Variants of a minibinder against an HPr family phosphocarrier protein

The binder covered a mostly helical surface of an HPr family phosphocarrier protein from Eubacteriales. One stretch of this surface presented a methionine, several small residues and arginine side chains. Beside it, a loop led through a serine into a short, largely hydrophobic helix.

Target sequence: MVSKTMVVKAAEGLHMRPAGVIAREAGKFDSDVTIVFGDKRINAKSLVNIIAACIKKDAEITFECEGADEEAALAKMEELEADNFGD

Starting binder, 73 residues: SAFEEYAAGFSLSALRREMRLLISKVRNGSPISLRTFRGLLSFFEEAAGDYRSSFAREFAEFRKILKEMEAAQ

A model of the two together, with the target as the first chain:
């Protein structure tokens, strides 16, 4: 398992557009991709789960990736974060 | 857009699972706003496309939830 903590800088948090980008890209990997936000564990492959978590700008989140392609999955999540999740 | 690309790649079974998950989240008290719910409903309508009738039960439940949220404004 690999992980990295990040701060959400998208202006409206992980709303429809960022949530959709995350779910689509995470869905390409065989690994489990989990967003940890406070005490919540969120399936990053699910648009609805991400939106329901109500993750706002400046929230601290951790991506946890577990599986055969876990390092590639985490690298992609880092790439998305650097692009403000397409916001 | 990235959102539209997500919709285009969504399998019918994954779409049904996401729709049912939204229904469950709202019914269990998740703080999903009316604006967000309308956005998700629009997304699911677009993603279903020609297969909309295959999700008739899910869309009926969405319309029921929407009416309840609008009445609570």
């Amino acid at each position: 398992m690999v992980s990295k903590t990040m701060v959400v800088k998208a202006a409206e948090g992980l709303h429809m557009r960022p949530a959709g980008v995350i779910a689509r890209e995470a869905g390409k990997f065989d690994s489990d991709v989990t967003i940890v936000f406070g005490d919540k564990r969120i399936n990053a492959k699910s648009l609805v789960n991400i939106i329901a978590a109500c993750i706002k700008k400046d929230a601290e989140i951790t991506f946890e990736c577990e599986g055969a392609d876990e390092e590639a999955a985490l690298a992609k999540m880092e790439e998305l974060e650097a692009d403000n999740f397409g916001d | 857009s990235a959102f539209e690309e997500y919709a285009a790649g969504f399998s019918l079974s994954a779409l049904r699972r996401e729709m049912r998950l939204l229904i469950s989240k709202v019914r269990n008290g998740s703080p999903i706003s009316l604006r967000t719910f309308r956005g998700l409903l629009s997304f699911f309508e677009e993603a279903a496309g020609d297969y909309r009738s295959s999700f008739a039960r899910e869309f009926a439940e969405f319309r029921k939830i929407l009416k309840e949220m609008e009445a609570a404004q």

The binder's first helix lay against target Met16, Val21, Ala23, Arg24 and Leu47. Its second helix met target Ser46, Leu47, Val48 and Ala52, and its third reached across target Met16, Leu47, Val48 and Ile51.

None of these binders was made or assayed, so all structures and binding effects are computed predictions. Each variant was compared with its parent, the best design up to that point.

1. Phe44Tyr added a hydroxyl to a ring in the binder's third helix that rested against target Val48. In the model, this appeared to impair binding. Tyr44 only grazed the valine, and binder Glu18 lost its packing there as well as its hydrogen bond to the backbone of target Leu47. Binder Tyr6 gained a bond to that backbone, while binder Leu40 lost contact with the leucine. The hydroxyl probably fitted poorly in this nonpolar spot and disturbed its neighbors. Phe44 stayed.

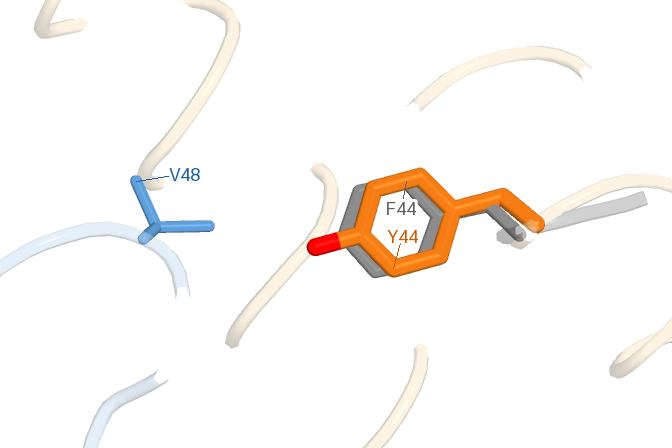
Phe44Tyr beside target Val48, with the old side chain in gray, the new one in orange and the target residue in blue. These views use one predicted model apiece and draw its polar contacts as dashes; the description keeps to bonds found in a majority of the models.

2. Pro31Met replaced a binder loop residue that just brushed target Cys54. Predicted binding afterward was about the same. Methionine made equally little contact, which suggests that the longer side chain found nothing to fill. A salt bridge between binder Arg35 and target Glu12 disappeared at no evident cost, and the parent was retained.

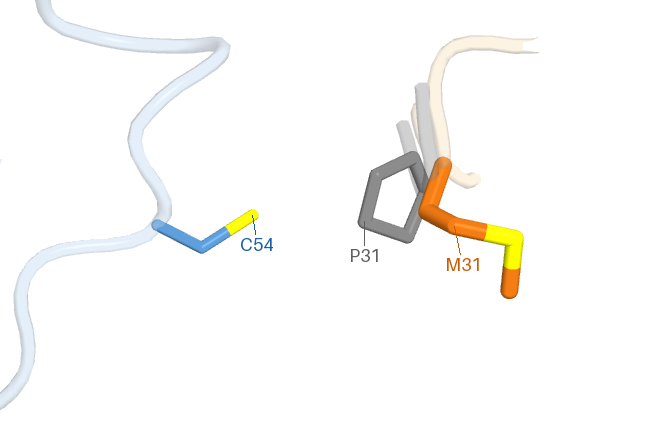
Pro31Met beside target Cys54.

3. Lys25Arg exchanged one positive side chain for another in the second helix, where the lysine lay against target Ala52. Computed affinity held roughly steady. Arginine kept that contact and added a hydrogen bond to target Asn49, perhaps worth little because it competed with water. The change was not carried forward.

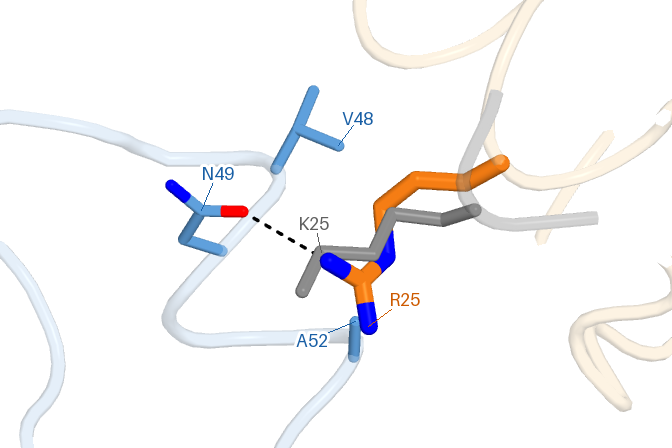
Lys25Arg with target Val48, Asn49 and Ala52.

4. Leu40Trp enlarged a third-helix residue seated among target Met16, Leu47 and Ile51. Introducing it lowered predicted affinity sharply, and the binder could no longer be placed reliably on the target. The indole was probably too large for the space between those side chains. Leu40 stayed.

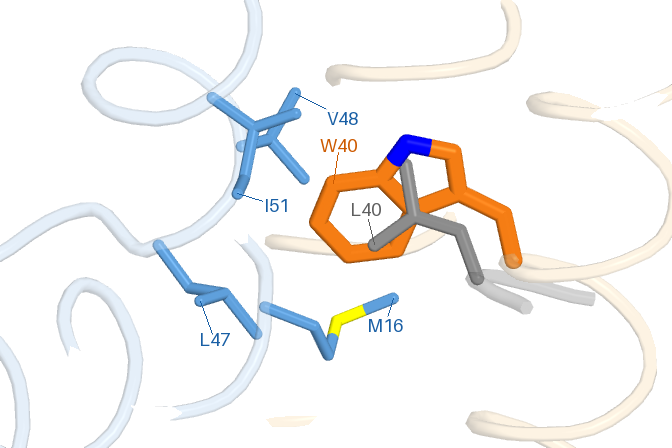
Leu40Trp with target Met16, Leu47, Val48 and Ile51.

5. Glu5Asn, Tyr6Gln and Glu18Leu came together. Binder Glu5 had formed a salt bridge with target Arg24, and Tyr6 had lain across target Ala23, Arg24 and Leu47. Binder Glu18 had hydrogen-bonded to target Ser46 and the backbone of Leu47 and Val48. When modeled, the combination appeared to impair binding severely, left no dependable bound structure, and was dropped. Removing two carboxylates and an aromatic ring likely weakened the hold of two helices at once, though the separate costs could not be assigned.

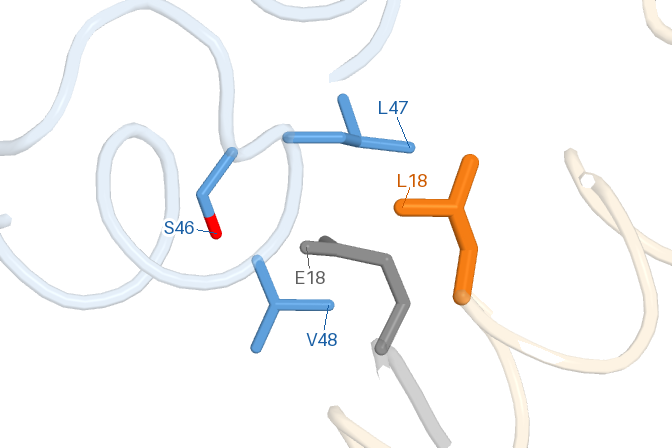
Glu18Leu with target Ser46, Leu47 and Val48.

6. Leu22Trp put a bulky ring in the second helix, where leucine had touched target Val48. Predicted binding after this change was far weaker, and the parent stood. No trustworthy arrangement of the complex emerged, so crowding around the valine is only a plausible explanation.

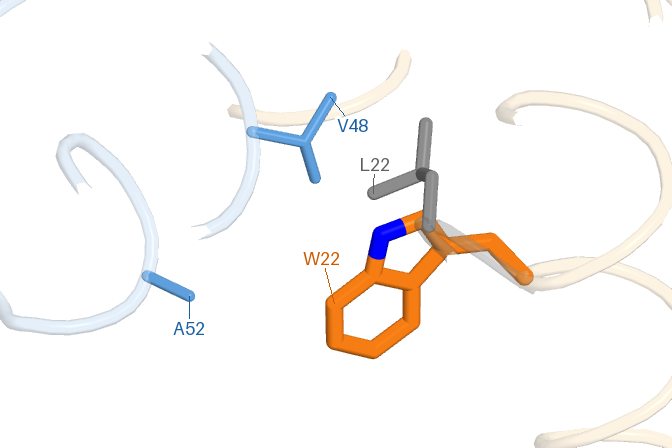
Leu22Trp with target Val48 and Ala52.

7. Leu22Val shortened the same side chain next to target Val48. With this modification, computed affinity fell, though less than with tryptophan, and the binder's placement was again uncertain. Valine has less reach and suits a helix less well. Together, the two variants suggested a need for leucine's size and shape, and Leu22 stayed.

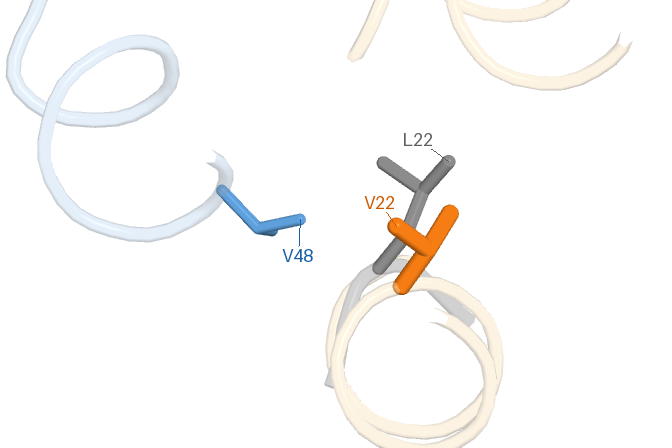
Leu22Val beside target Val48.

8. Phe3Met replaced a first-helix ring that leaned on target Met16. Introducing methionine raised predicted affinity. Met3 kept that contact and also reached target Leu47, while the salt bridge from binder Arg35 to target Glu12 was lost. A flexible hydrophobic chain may have followed this surface better than a rigid ring. This variant became the parent.

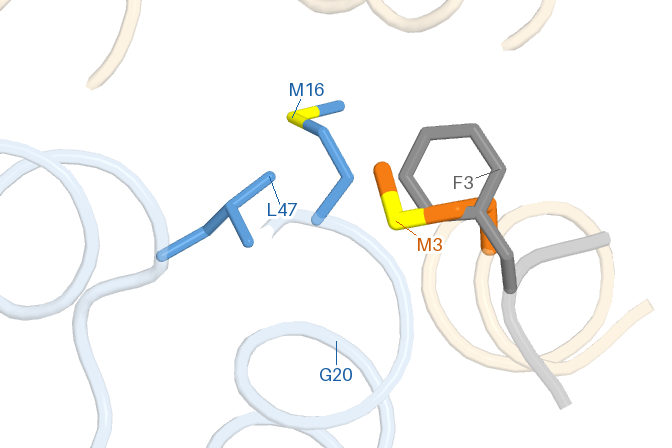
Phe3Met with target Met16, Gly20 and Leu47.

9. Glu18Gly removed the second-helix side chain that bonded to target Ser46 and the backbone of Leu47 and Val48. The modeled effect was a large loss of binding, with no reliable structure for the complex. Backbone NH groups at the start of a helix lack partners within it, and the glutamate probably capped those of the target. Glycine could not do so and may also have loosened the binder's own helix. Glu18 was retained.

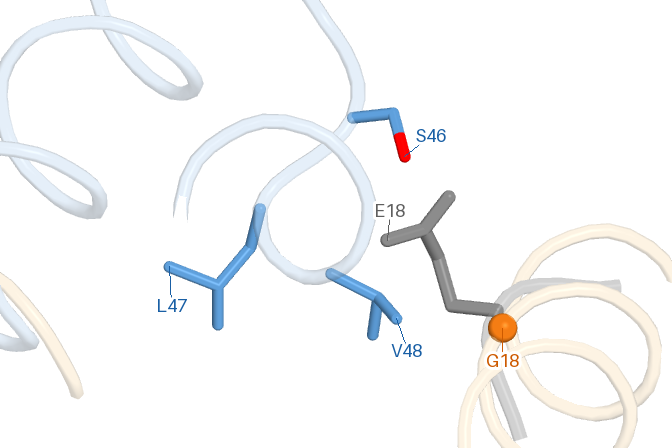
Glu18Gly with target Ser46, Leu47 and Val48.

10. Leu40Ile moved the branch point of a side chain that, in this parent, contacted target Met16 and Leu47. Binding afterward was predicted to be weaker. Isoleucine touched target Met16 and Ile51 but not Leu47. Since the two isomers are alike in size, shape seemed to matter here as well as bulk. The parent was kept.

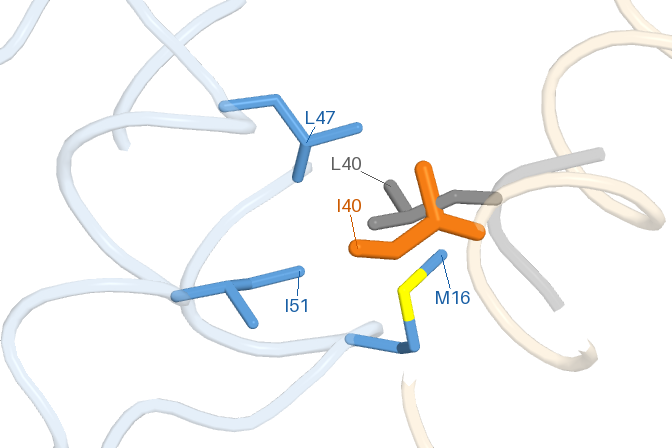
Leu40Ile with target Met16, Leu47 and Ile51.

11. Leu21Tyr placed an aromatic ring at another second-helix position bearing on target Val48. Computed affinity fell, and the change was set aside. Tyr21 still touched the valine. Binder Ser30 and Ile32 gained contacts with target Ala52, and binder Tyr6 bonded to the backbone of target Leu47, but binder Glu18 lost its bond to that backbone. As with Phe44Tyr, disturbing the glutamate may have outweighed the gains.

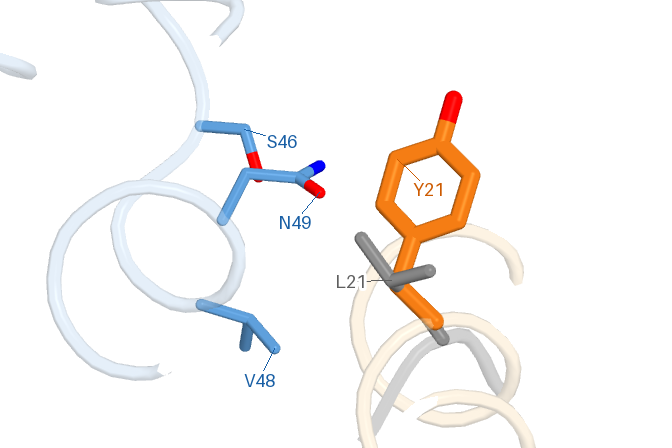
Leu21Tyr with target Ser46, Val48 and Asn49.

12. Gly9Ser altered a first-helix position with no persistent target contact. Introducing serine raised predicted affinity, and this variant became the parent. Ser9 made no lasting contact either, so the interface did not explain the gain. Replacing a flexible glycine may have steadied the helix.

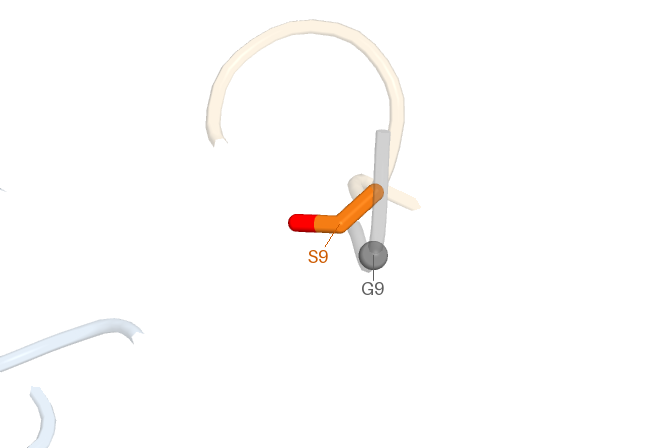
Gly9Ser, with no target residue near enough to be drawn.

13. Tyr6Phe took the hydroxyl off the first-helix ring lying over target Gly20, Ala23, Arg24 and Leu47. In the model, binding appeared essentially unaffected. Phenylalanine covered the same residues, implying that the ring did most of the work. The parent kept its tyrosine.

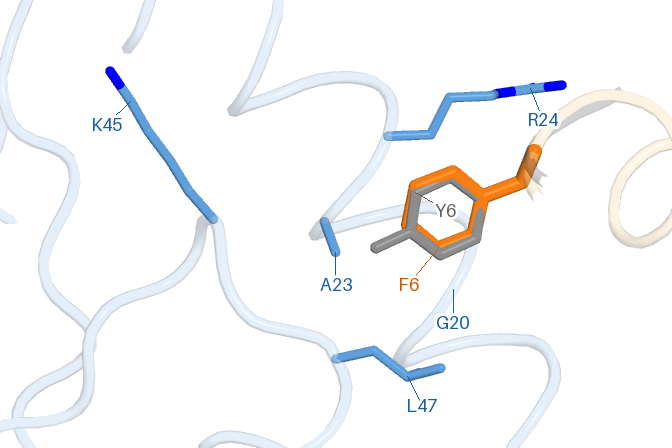
Tyr6Phe with target Gly20, Ala23, Arg24, Lys45 and Leu47.

14. Tyr6Lys, Glu18His and Leu21Thr together replaced that ring, the glutamate bonded to target Ser46 and the adjoining backbone, and a leucine on target Val48. Predicted binding afterward was far weaker, and the binder shifted on the target. Lys6 touched only target Arg24, His18 met target Ser46 and Leu47 without hydrogen bonds, and Thr21 stayed on Val48. Binder Glu5 lost its salt bridge, and binder Lys25 and Phe44 lost their packing. The missing helix cap probably contributed, though no change was isolated. None was kept.

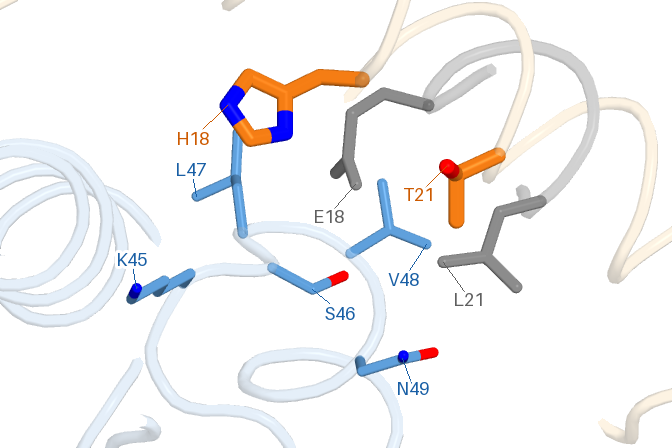
Glu18His and Leu21Thr with target Lys45, Ser46, Leu47, Val48 and Asn49.

15. Glu18Ser put a short polar group in place of the carboxylate that engaged target Ser46, Leu47 and Val48. With this change, computed affinity fell. Serine made none of the hydrogen bonds and only skimmed Val48, presumably lacking both reach and charge. Contacts gained between binder Ile32 and target Ala52, and between binder Arg35 and target Glu12, did not compensate. The parent stood.

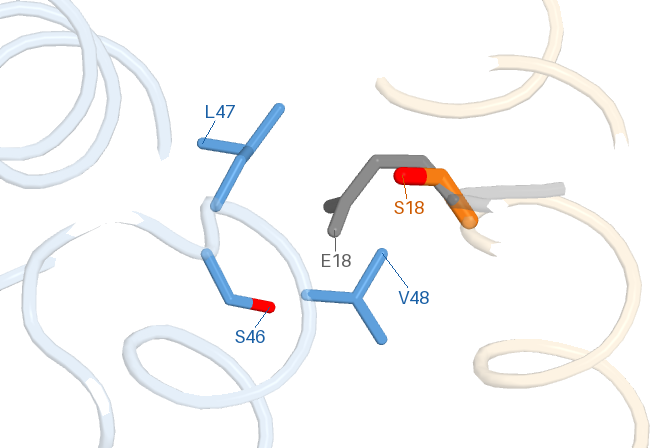
Glu18Ser with target Ser46, Leu47 and Val48.

16. Ala2Ser, Tyr6Leu and Phe62Leu were combined. Binder Ala2 had made a backbone hydrogen bond to target Arg24, Tyr6 had covered target Gly20, Ala23, Arg24 and Leu47, and Phe62, in the fourth helix, had no regular target contact. Introducing the three raised predicted affinity, giving a new parent. Ser2 only brushed target Arg17, Leu6 kept Gly20 and Arg24, and Leu62 stayed out of the interface. Binder Met3, Ser9 and Phe10 gained packing on target Arg17, Arg24 and Leu47, respectively, while binder Glu5 lost its salt bridge and Phe44 its contact with target Val48. The first helix may have settled differently, but no single change could be credited.

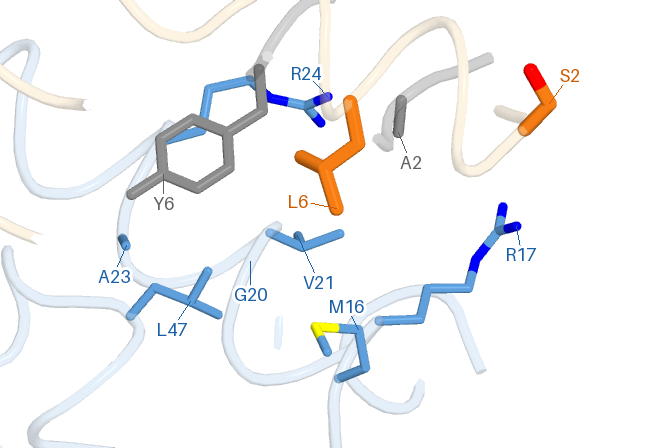
Tyr6Leu and Ala2Ser with target Met16, Arg17, Gly20, Val21, Ala23, Arg24 and Leu47.

17. Leu6Tyr, Phe10Ile and Thr36Asp came together. Binder Leu6 had touched target Gly20 and Arg24, the loop residue Phe10 had rested on target Leu47, and Thr36, in the third helix, had scarcely reached target Ile51. The modeled combination appeared to enhance binding and was kept. Tyr6 recovered target Ala23 and Leu47, Ile10 made no consistent contact, and Asp36 packed against target Ile51. Target Arg24 gained a backbone hydrogen bond from binder Ser2 and a salt bridge from Glu5, and binder Ile32 met target Ala52. Binder Ser9, Glu18 and Phe43 lost packing on target Arg24, Leu47 and Met16, respectively. Fuller engagement around Arg24 may have helped, though the changes were not tested separately.

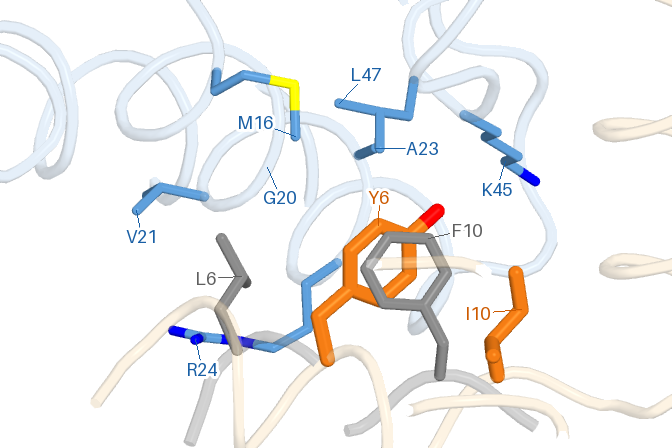
Leu6Tyr and Phe10Ile with target Met16, Gly20, Val21, Ala23, Arg24, Lys45 and Leu47.

Variant 17 was the best overall, with a confidently modeled interface and far better predicted binding than the starting design. It differed from the start by Ala2Ser, Phe3Met, Gly9Ser, Phe10Ile, Thr36Asp and Phe62Leu.

Final binder: SSMEEYAASISLSALRREMRLLISKVRNGSPISLRDFRGLLSFFEEAAGDYRSSFAREFAELRKILKEMEAAQ

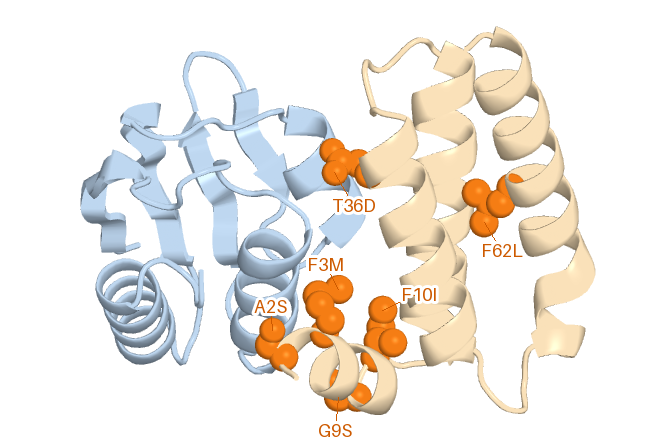
The whole final complex, with the target in pale blue, the binder in pale orange and side chains that differ from the start as orange spheres.

Against this target, the predictions favored a polar anchor surrounded by closely fitted hydrophobic side chains. The anchor was binder Glu18, bonded to target Ser46 and the backbone of Leu47 and Val48, and every variant that replaced it fared worse. Leucine was preferred at binder positions 21 and 22, against target Val48, and at position 40, among target Met16, Leu47, Val48 and Ile51. Binder Phe43 added packing on target Leu47, as did Lys25 and Ile32 on target Ala52.

Along the binder's first helix, the predictions favored methionine at position 3, against target Met16, and serine over glycine at position 9. The best design held target Arg24 with Ser2, Glu5 and Tyr6, although phenylalanine served about equally at position 6 and leucine was accommodated in one combination. The models argued against larger aromatics at binder positions 21, 22 and 40, β-branched residues at 22 and 40, and a hydroxyl on Phe44.